Design review of a minibinder against a histidine phosphatase family protein

The site on this target, a histidine phosphatase family protein from Pseudomonadota, presents two kinds of chemistry side by side. Aromatic rings, prolines and aliphatic side chains form a largely nonpolar patch, while next to it lysine and arginine residues cluster near a glutamate. A binder has to meet both surfaces in a single orientation.

Target sequence: MTELLPRPFVFLRHGETFYNRACLIAGSPDVPLTPHGESQAREVGTLLGQTSWSHVAVSTMFRARKTARLALPEDELHFYAGLRERHWGELEKTPIQDPMPYFETLEMGESWASFQRRVLEVLNELLTRFECPLVVAHSGVFRVICNVTQGHPYGARIGNVAPVLCQPPTSRGDNWQLTPWQR

Starting minibinder, 93 residues: SDPSPEELARMNAEELAAELRRVLRRIARAYRAQGRISRSNLGDWYALGDVIFAAIYVDKALKGRDRDLSRLIERAIRMFMFVSDGIDEDDRR

The predicted pose of the binder on its target:
């Protein structure tokens, strides 16, 4: 399994979508932010805009692009298909499960291994090239980060537009630290 | 006047399809008259969002069997994104 390069970055999940509010799995459908989701993006922009980001990497999906444009209207945005949400296949538009079946075989969907591989390829490219980049993407992408940094994808659901500082371990044997990002 | 979220939540598929068509036509008419989307369409954007949200719940309960409602939701979502981008473009002017 490809490891995540031990370099820090900040992760941001896109704003609320209609499917998030309805507690439905979105995946590959291009679902827009709700009006509340757009307000969330503008509000977090007050915090995020105070930092001079070396690079802002954004999923190509509309919900991620819109979040980034509203939060960072003056920053240059760079779009990455590898940061798109997992294609959940037959589960798309069905109720969100707790926990989500990350490792189950999905009819007409993307395997966990394939999803994790493409996400890590992009993250490692970013971490090679940029100092502490901002990554705007999806809850599934955050679960990949959890899996490779904490050993499993489970845990509390990351909030819409709640920035997370991802820091590599400072001591032998420790895990990465995933904490609320604060300026 | 536009129905409240509570009123929308009580509507059936036929009523929600009618509401989706009504708001879509209102937006289309405004767009034809103005030649562009602007911040003056913010109310239409909120109204459309409220109907989309209510319609998604009914479409989910029907498992997509009402193809007219499903098609209208897809069209409404595209219009919602179009209006959102238009307002953003207007704000940058």
């Amino acid at each position: 399994m490809t490891e995540l390069l031990p370099r820090p970055f900040v992760f941001l999940r896109h704003g609320e979508t209609f499917y998030n509010r309805a507690c439905l799995i979105a995946g590959s459908p291009d679902v827009p932010l709700t009006p509340h989701g757009e307000s969330q993006a503008r509000e977090v922009g007050t915090l995020l805009g105070q930092t001079s980001w070396s690079h802002v990497a954004v999923s190509t999906m509309f919900r991620a692009r819109k979040t980034a444009r509203l939060a960072l209207p003056e920053d240059e945005l760079h779009f990455y298909a590898g940061l798109r949400e997992r294609h959940w296949g037959e589960l798309e538009k069905t109720p969100i499960q707790d926990p989500m079946p990350y490792f189950e075989t999905l009819e007409m969907g993307e395997s966990w291994a394939s999803f994790q591989r493409r996400v890590l390829e992009v993250l490692n490219e970013l971490l090679t090239r940029f100092e502490c980049p901002l990554v705007v993407a999806h809850s599934g992408v955050f679960r990949v980060i959890c899996n490779v940094t904490q050993g499993h994808p489970y845990g509390a659901r990351i909030g819409n537009v709640a920035p997370v500082l991802c820091q590599p371990p400072t001591s032998r044997g420790d895990n990465w630290q995933l904490t609320p990002w604060q300026r | 006047s536009d129905p409240s979220p509570e009123e929308l939540a009580r509507m059936n598929a036929e009523e929600l399809a009618a509401e989706l068509r009504r708001v879509l036509r209102r937006i289309a008419r405004a767009y034809r008259a103005q030649g562009r989307i602007s911040r003056s369409n913010l109310g239409d954007w909120y109204a459309l969002g409220d109907v989309i949200f209510a319609a998604i719940y009914v479409d989910k309960a029907l498992k997509g069997r009402d193809r007219d409602l499903s098609r209208l939701i897809e069209r409404a979502i595209r219009m919602f994104m179009f209006v959102s981008d238009g307002i953003d473009e207007d704000d940058r002017r």

All structures and binding outcomes here are computational estimates, and none has been measured.

The starting design engages the target through helices 3 and 4. Helix 3 lies across target F18, Y19, R21, A22 and L24 and also reaches P35 and E38. Helix 4 covers target F18, P32, P35 and F62, then meets the charged E38, R42 and K66. Each variant is made from and compared with the baseline, the best design up to that point, which is initially the starting design.

I56V, applied to this binder, yields a much looser predicted binder of the target. In helix 3, I56 rests against target F18 and Y19, whereas valine only grazes target A22 and L24. Both side chains are nonpolar and branched, so the likely cost is reach: with one carbon fewer, valine falls short of the rings.

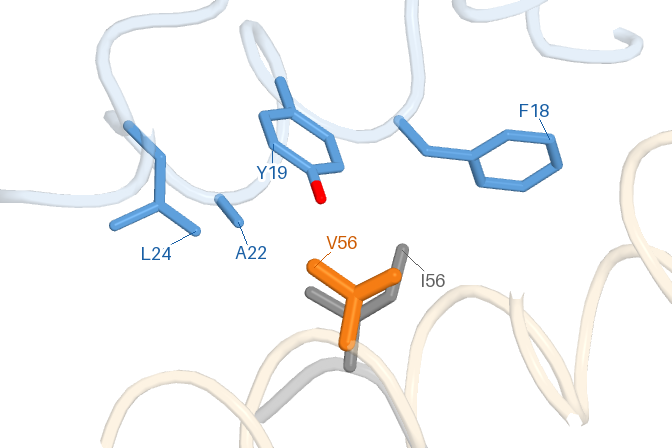
Binder edit I56V, with the old side chain in gray, the new one in orange, and target F18, Y19, A22 and L24 in blue. The close-ups each come from a single predicted structure, whose polar contacts are dashed; a bond that most other predictions lack is treated as absent in the text.

The W45S substitution sharply reduces predicted affinity. W45, in helix 3, lies against target P35 and E38, and with serine there the binder cannot be placed with confidence. A broad aromatic face suits a proline ring, and serine probably offers too little surface to replace it.

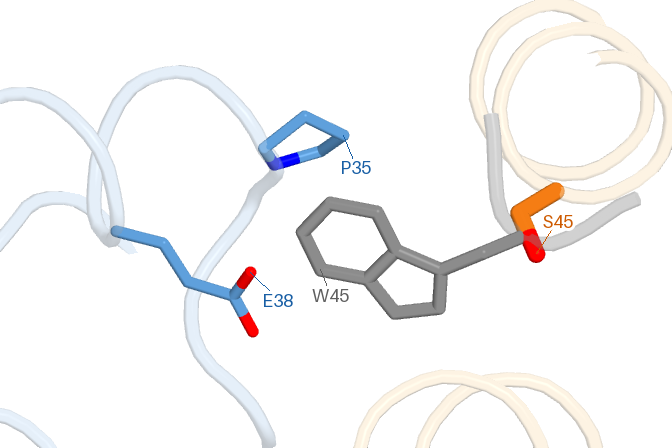
Binder edit W45S beside target P35 and E38.

Modelled binding under Y46N is severely impaired. The helix 3 tyrosine also packs against target P35, which asparagine scarcely reaches. Elsewhere, binder D88 loses its salt bridge to target K66, and binder R39 comes near the like-charged target R42. Removing this ring may therefore disturb how the whole binder sits.

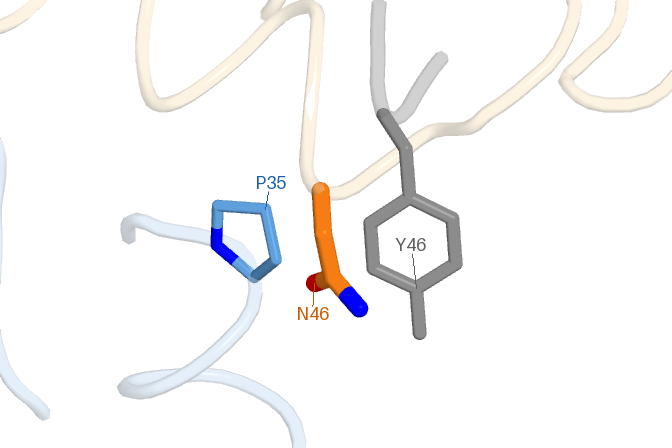
Binder edit Y46N beside target P35.

D88Q amounts to a large predicted setback. In helix 4, D88 forms salt bridges with target R42 and K66, although it also lies near the like-charged target E38. The glutamine variant has no reliable bound arrangement. Losing the attraction to the basic residues seems to outweigh any relief from repulsion.

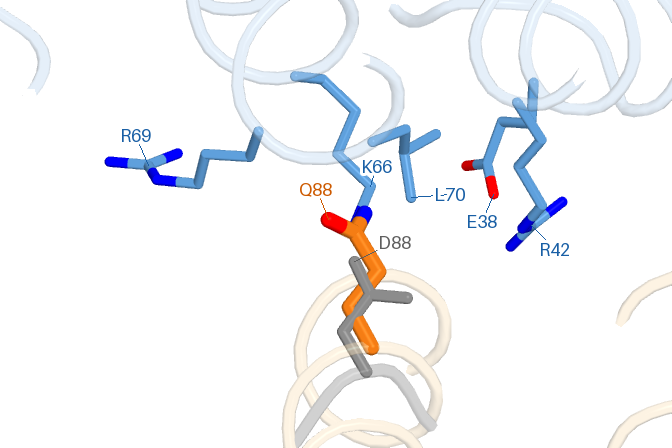
D88Q laid onto the baseline's pose, with target E38, R42, K66, R69 and L70.

G49W yields a binder expected to hold the target far more loosely. G49 in helix 3 only brushes target F18, which could suggest room for a side chain, but with tryptophan the predicted complex becomes uncertain. A plausible reading is that glycine lets the helix approach closely and bulk obstructs it.

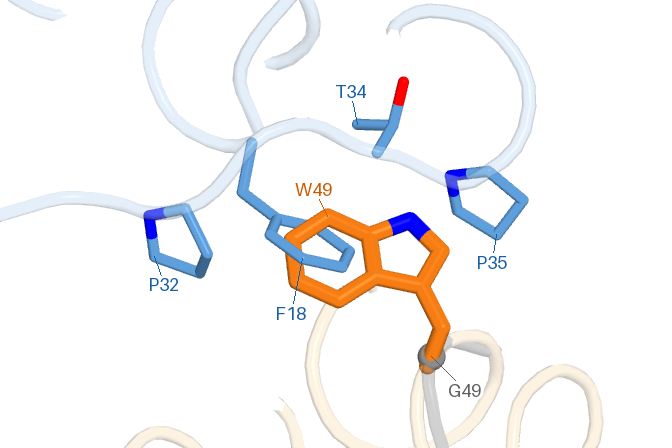
G49W laid onto the baseline's pose, with target F18, P32, T34 and P35.

The D88N substitution greatly reduces computed affinity. Asparagine is close to aspartate in size and shape but cannot make its salt bridges to target R42 and K66, and no dependable pose emerges. Neutral amides of both lengths fare badly, which points to the negative charge as the important feature.

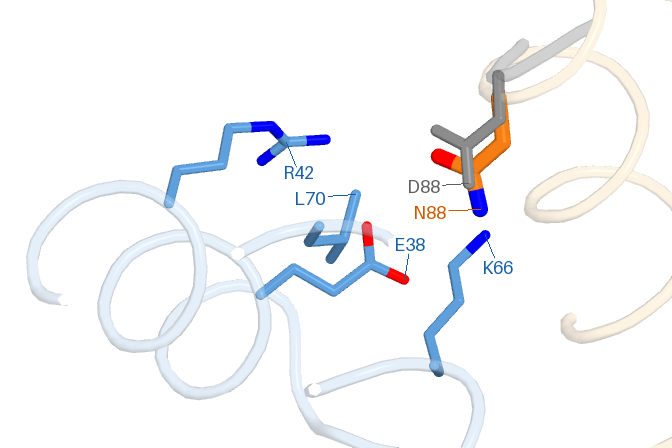
D88N laid onto the baseline's pose, with target E38, R42, K66 and L70.

Predicted binding under I52T is strongly impaired. I52 in helix 3 sits against target F18, while the threonine variant is too uncertainly placed to assign contacts. Threonine keeps the branching but is shorter and carries a hydroxyl, probably a poor match for a nonpolar phenyl ring.

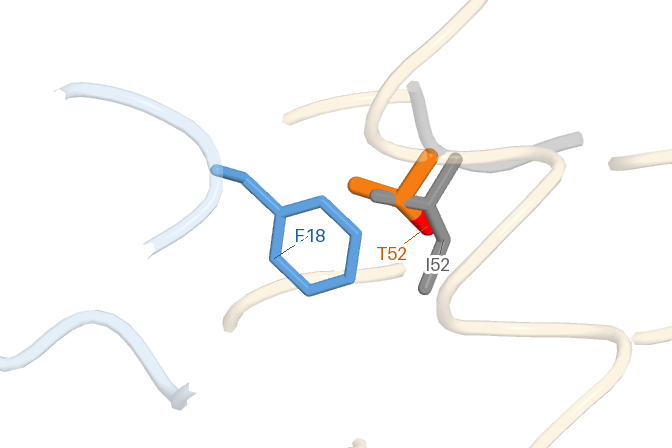
Binder edit I52T beside target F18.

For F80V, the prediction is a large setback. F80 extends from helix 4 to target F18, P32 and P35, in the middle of the nonpolar patch. With valine, the binder finds no convincing position. A short, branched side chain presumably cannot span this surface as a flat ring does.

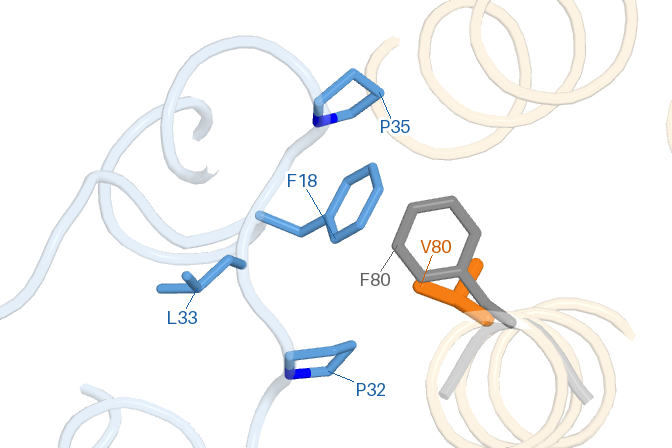
Binder edit F80V among target F18, P32, L33 and P35.

F80H yields a much tighter predicted binder. Histidine keeps the phenylalanine's packing against target F18 and P32 and gives up that against P35. A smaller, more polar ring may fit more comfortably while retaining the flat face that valine lacks, though the contacts do not explain so large a gain. F80H is carried forward as the baseline.

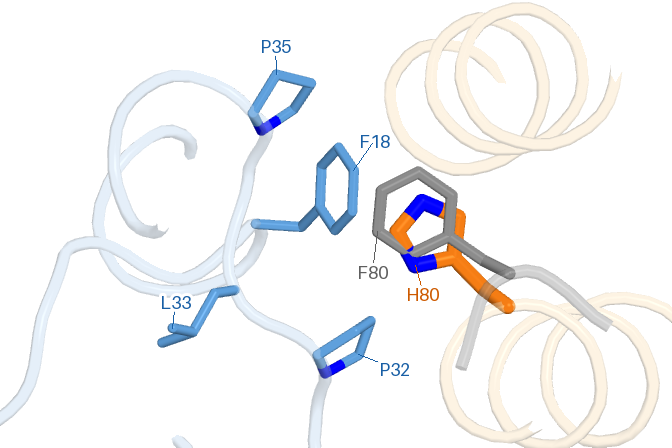
Binder edit F80H among target F18, P32, L33 and P35.

The I56S substitution reduces modelled affinity by a wide margin. In this baseline I56 leans on target Y19, and the serine variant gives no trustworthy complex. Serine is both smaller and more polar, so the result agrees with valine in suggesting that this position needs nonpolar reach.

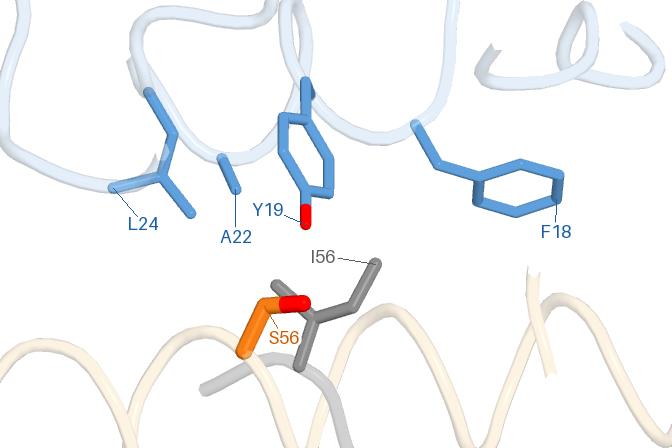
Binder edit I56S near target F18, Y19, A22 and L24.

Binding under S84E + D85K is predicted to be severely impaired. In helix 4, S84 hydrogen-bonds to target E38 and K66, and D85 forms a salt bridge with that same lysine. The variant's placement is unresolved, but the old geometry would put an acid near target E38 and a base near target K66. Either repulsion could contribute, and the paired edits cannot be judged separately.

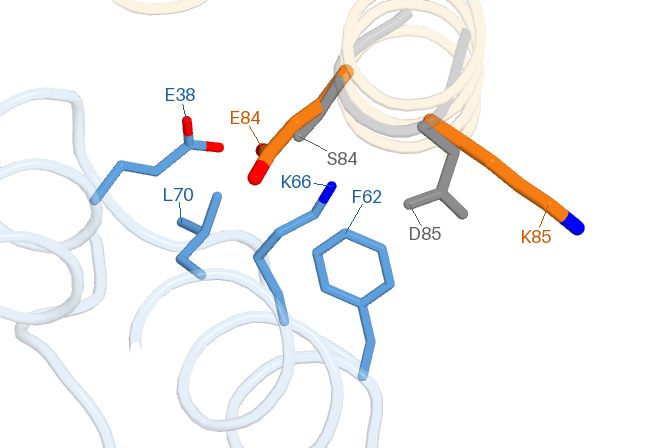
S84E + D85K laid onto the baseline's pose, with target E38, F62, K66 and L70.

W45Y is a predicted setback. Tyrosine packs against target E38 and adds a hydrogen bond to it, but loses the tryptophan's contact with target P35. Binder Y57 gains a hydrogen bond to the backbone of target R21. However, binder I52 and H80 stop packing against target F18, and binder F53 against target A22. The new polar contacts apparently do not repay the lost packing, although keeping a ring seems less damaging than serine is in the starting design.

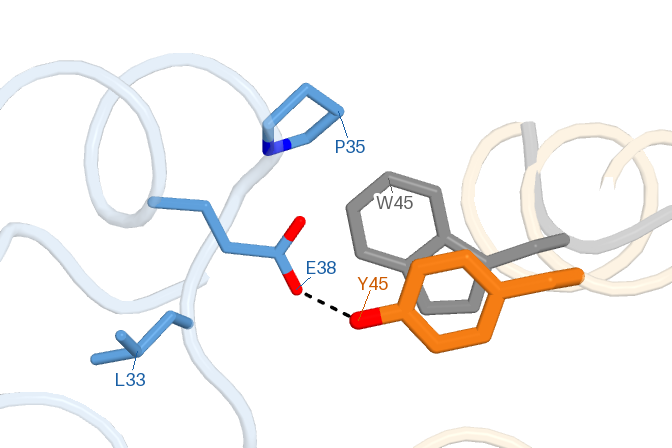
Binder edit W45Y near target L33, P35 and E38.

G49L, applied to the baseline, yields a far looser binder by computation. Glycine again makes only glancing contact with target F18, and leucine leaves the binding mode undetermined. Aliphatic and aromatic bulk both fare badly here, supporting the inference that there is little room between helix and target.

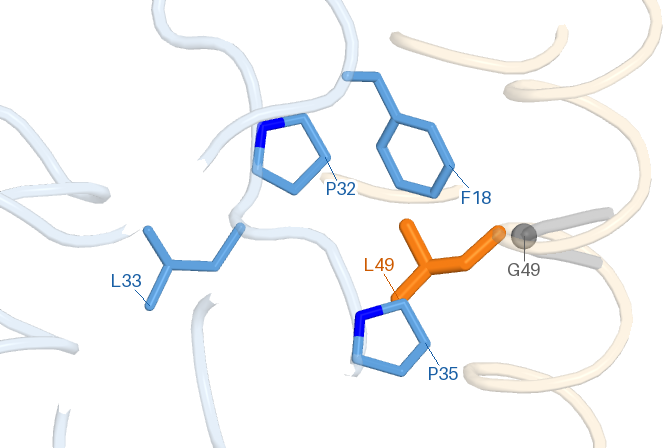
Binder edit G49L near target F18, P32, L33 and P35.

The D88E substitution enhances predicted affinity. The baseline's aspartate pairs with target K66. Glutamate keeps that salt bridge and forms another with target R69, against which it also packs. Binder D85 gains a salt bridge to that arginine too, while binder R39 moves near the like-charged target R42. Since the similarly sized glutamine fares badly, the benefit probably comes from carrying a negative charge farther out. D88E joins F80H in the baseline.

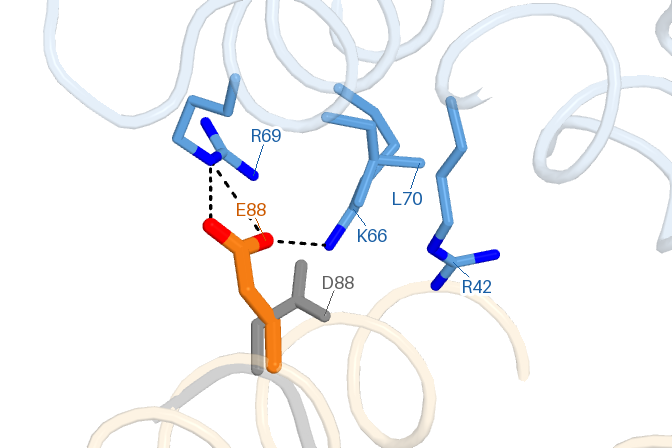
Binder edit D88E near target R42, K66, R69 and L70.

Computed binding under S84K is heavily impaired. Serine hydrogen-bonds to target E38 and K66, with a backbone hydrogen bond to the latter as well, whereas the lysine variant cannot be reliably positioned. Lysine could in principle pair with target E38, but it is long and would bring positive charge close to target K66. A small, neutral hydroxyl seems better suited to sitting between opposite charges.

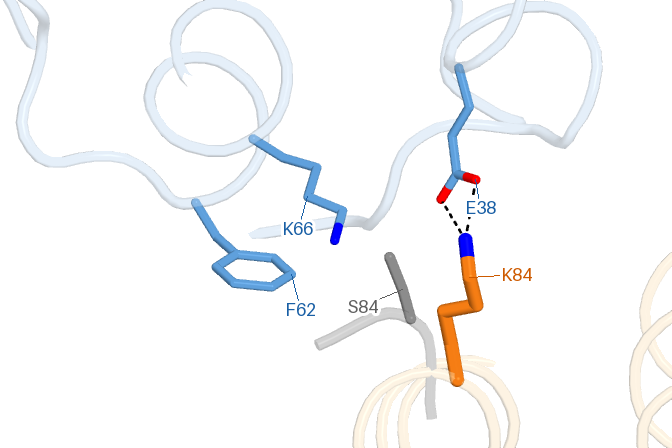
Binder edit S84K near target E38, F62 and K66.

F53Y comes out as a roughly neutral change in predicted binding. Either ring at this helix 3 position lies against target F18, R21 and A22. The added hydroxyl makes no new contact and appears to be simply tolerated. The baseline keeps F53.

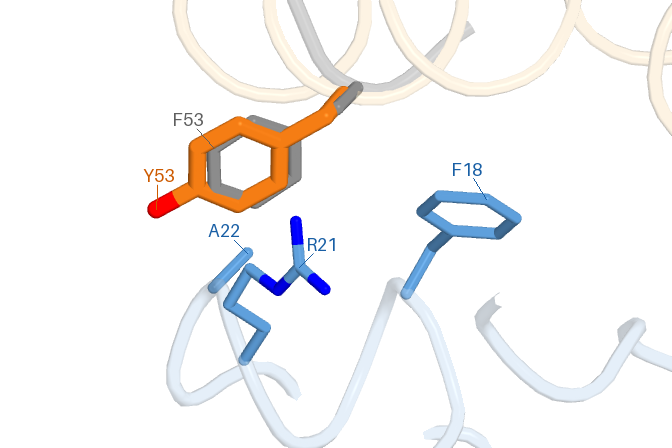
Binder edit F53Y beside target F18, R21 and A22.

Y57M + I77M yields a tighter predicted binder. In helix 3, M57 retains the tyrosine's contact with target A22. In helix 4, M77 keeps the isoleucine's contact with target P32 and also reaches target Y19. Binder K60 gains a hydrogen bond to the backbone of target A22. Flexible, unbranched methionines may follow this surface more closely, but neither edit is tested alone, so the credit belongs to the pair. Both enter the baseline.

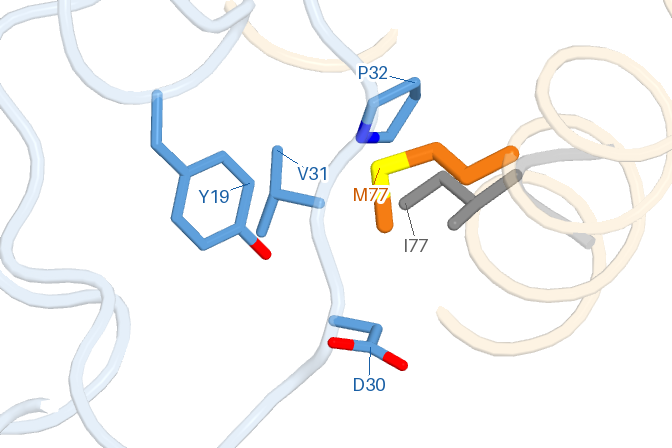
Binder edit I77M near target Y19, D30, V31 and P32.

The W45N + H80I substitutions greatly reduce expected affinity. W45 covers target P35 and E38, but asparagine makes no consistent contact. Isoleucine at binder position 80 keeps target P32 and loses target F18. Binder M81 and D85 gain packing against target V31 and F62, respectively. Yet binder S84 loses its hydrogen bond to target E38, and binder D85 and E88 lose their salt bridges to target K66. Removing both rings seems to unsettle the charged side of the interface as well, though each edit's share is unknown. Neither is kept.

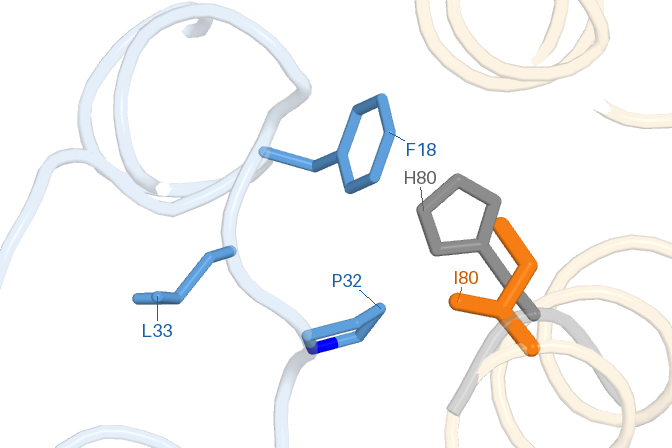
Binder edit H80I near target F18, P32 and L33.

The best design overall is Y57M + I77M + H80 in place of F80 + D88E, that is, the baseline built from F80H, then D88E, then the methionine pair. It is predicted to bind far better than the starting design, and its interface is modelled with confidence.

Final sequence: SDPSPEELARMNAEELAAELRRVLRRIARAYRAQGRISRSNLGDWYALGDVIFAAIMVDKALKGRDRDLSRLIERAMRMHMFVSDGIEEDDRR

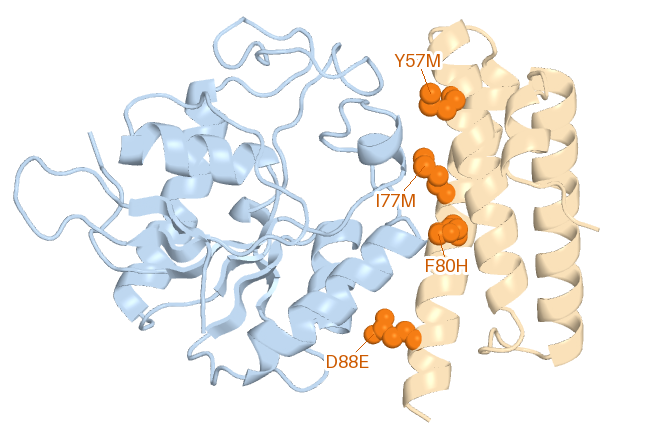
The whole final complex, with the target in pale blue, the binder in pale orange, and side chains that differ from the start as orange spheres.

Over the nonpolar patch, the predictions favor close packing by side chains of the appropriate size. On binder helix 3, that means the broad rings of W45 and Y46 against target P35, and isoleucines at 52 and 56 against target F18, with the latter also reaching target Y19. Glycine is preferred at binder position 49, and either phenylalanine or tyrosine serves at 53. On helix 4, position 80 favors a flat ring over target F18 and P32, with histidine the best of those tried. Methionines at binder positions 57 and 77 are favored as a pair.

At the charged cluster, the predictions favor a small hydrogen-bonding serine at binder position 84 and an acid at 88, preferably glutamate, to reach target K66 and R69. Binder D85 pairs with the same residues, though it is never varied alone. The final model also has binder K60 against target A22 and L24, binder M81 against target D30, P32 and F62, and binder E74 paired with target K93, all at untested positions. The changes to avoid, by these predictions, are shortening the nonpolar contacts, removing the rings at 45, 46 or 80, adding bulk at 49, placing a long charged side chain at 84, and neutralizing the acid at 88.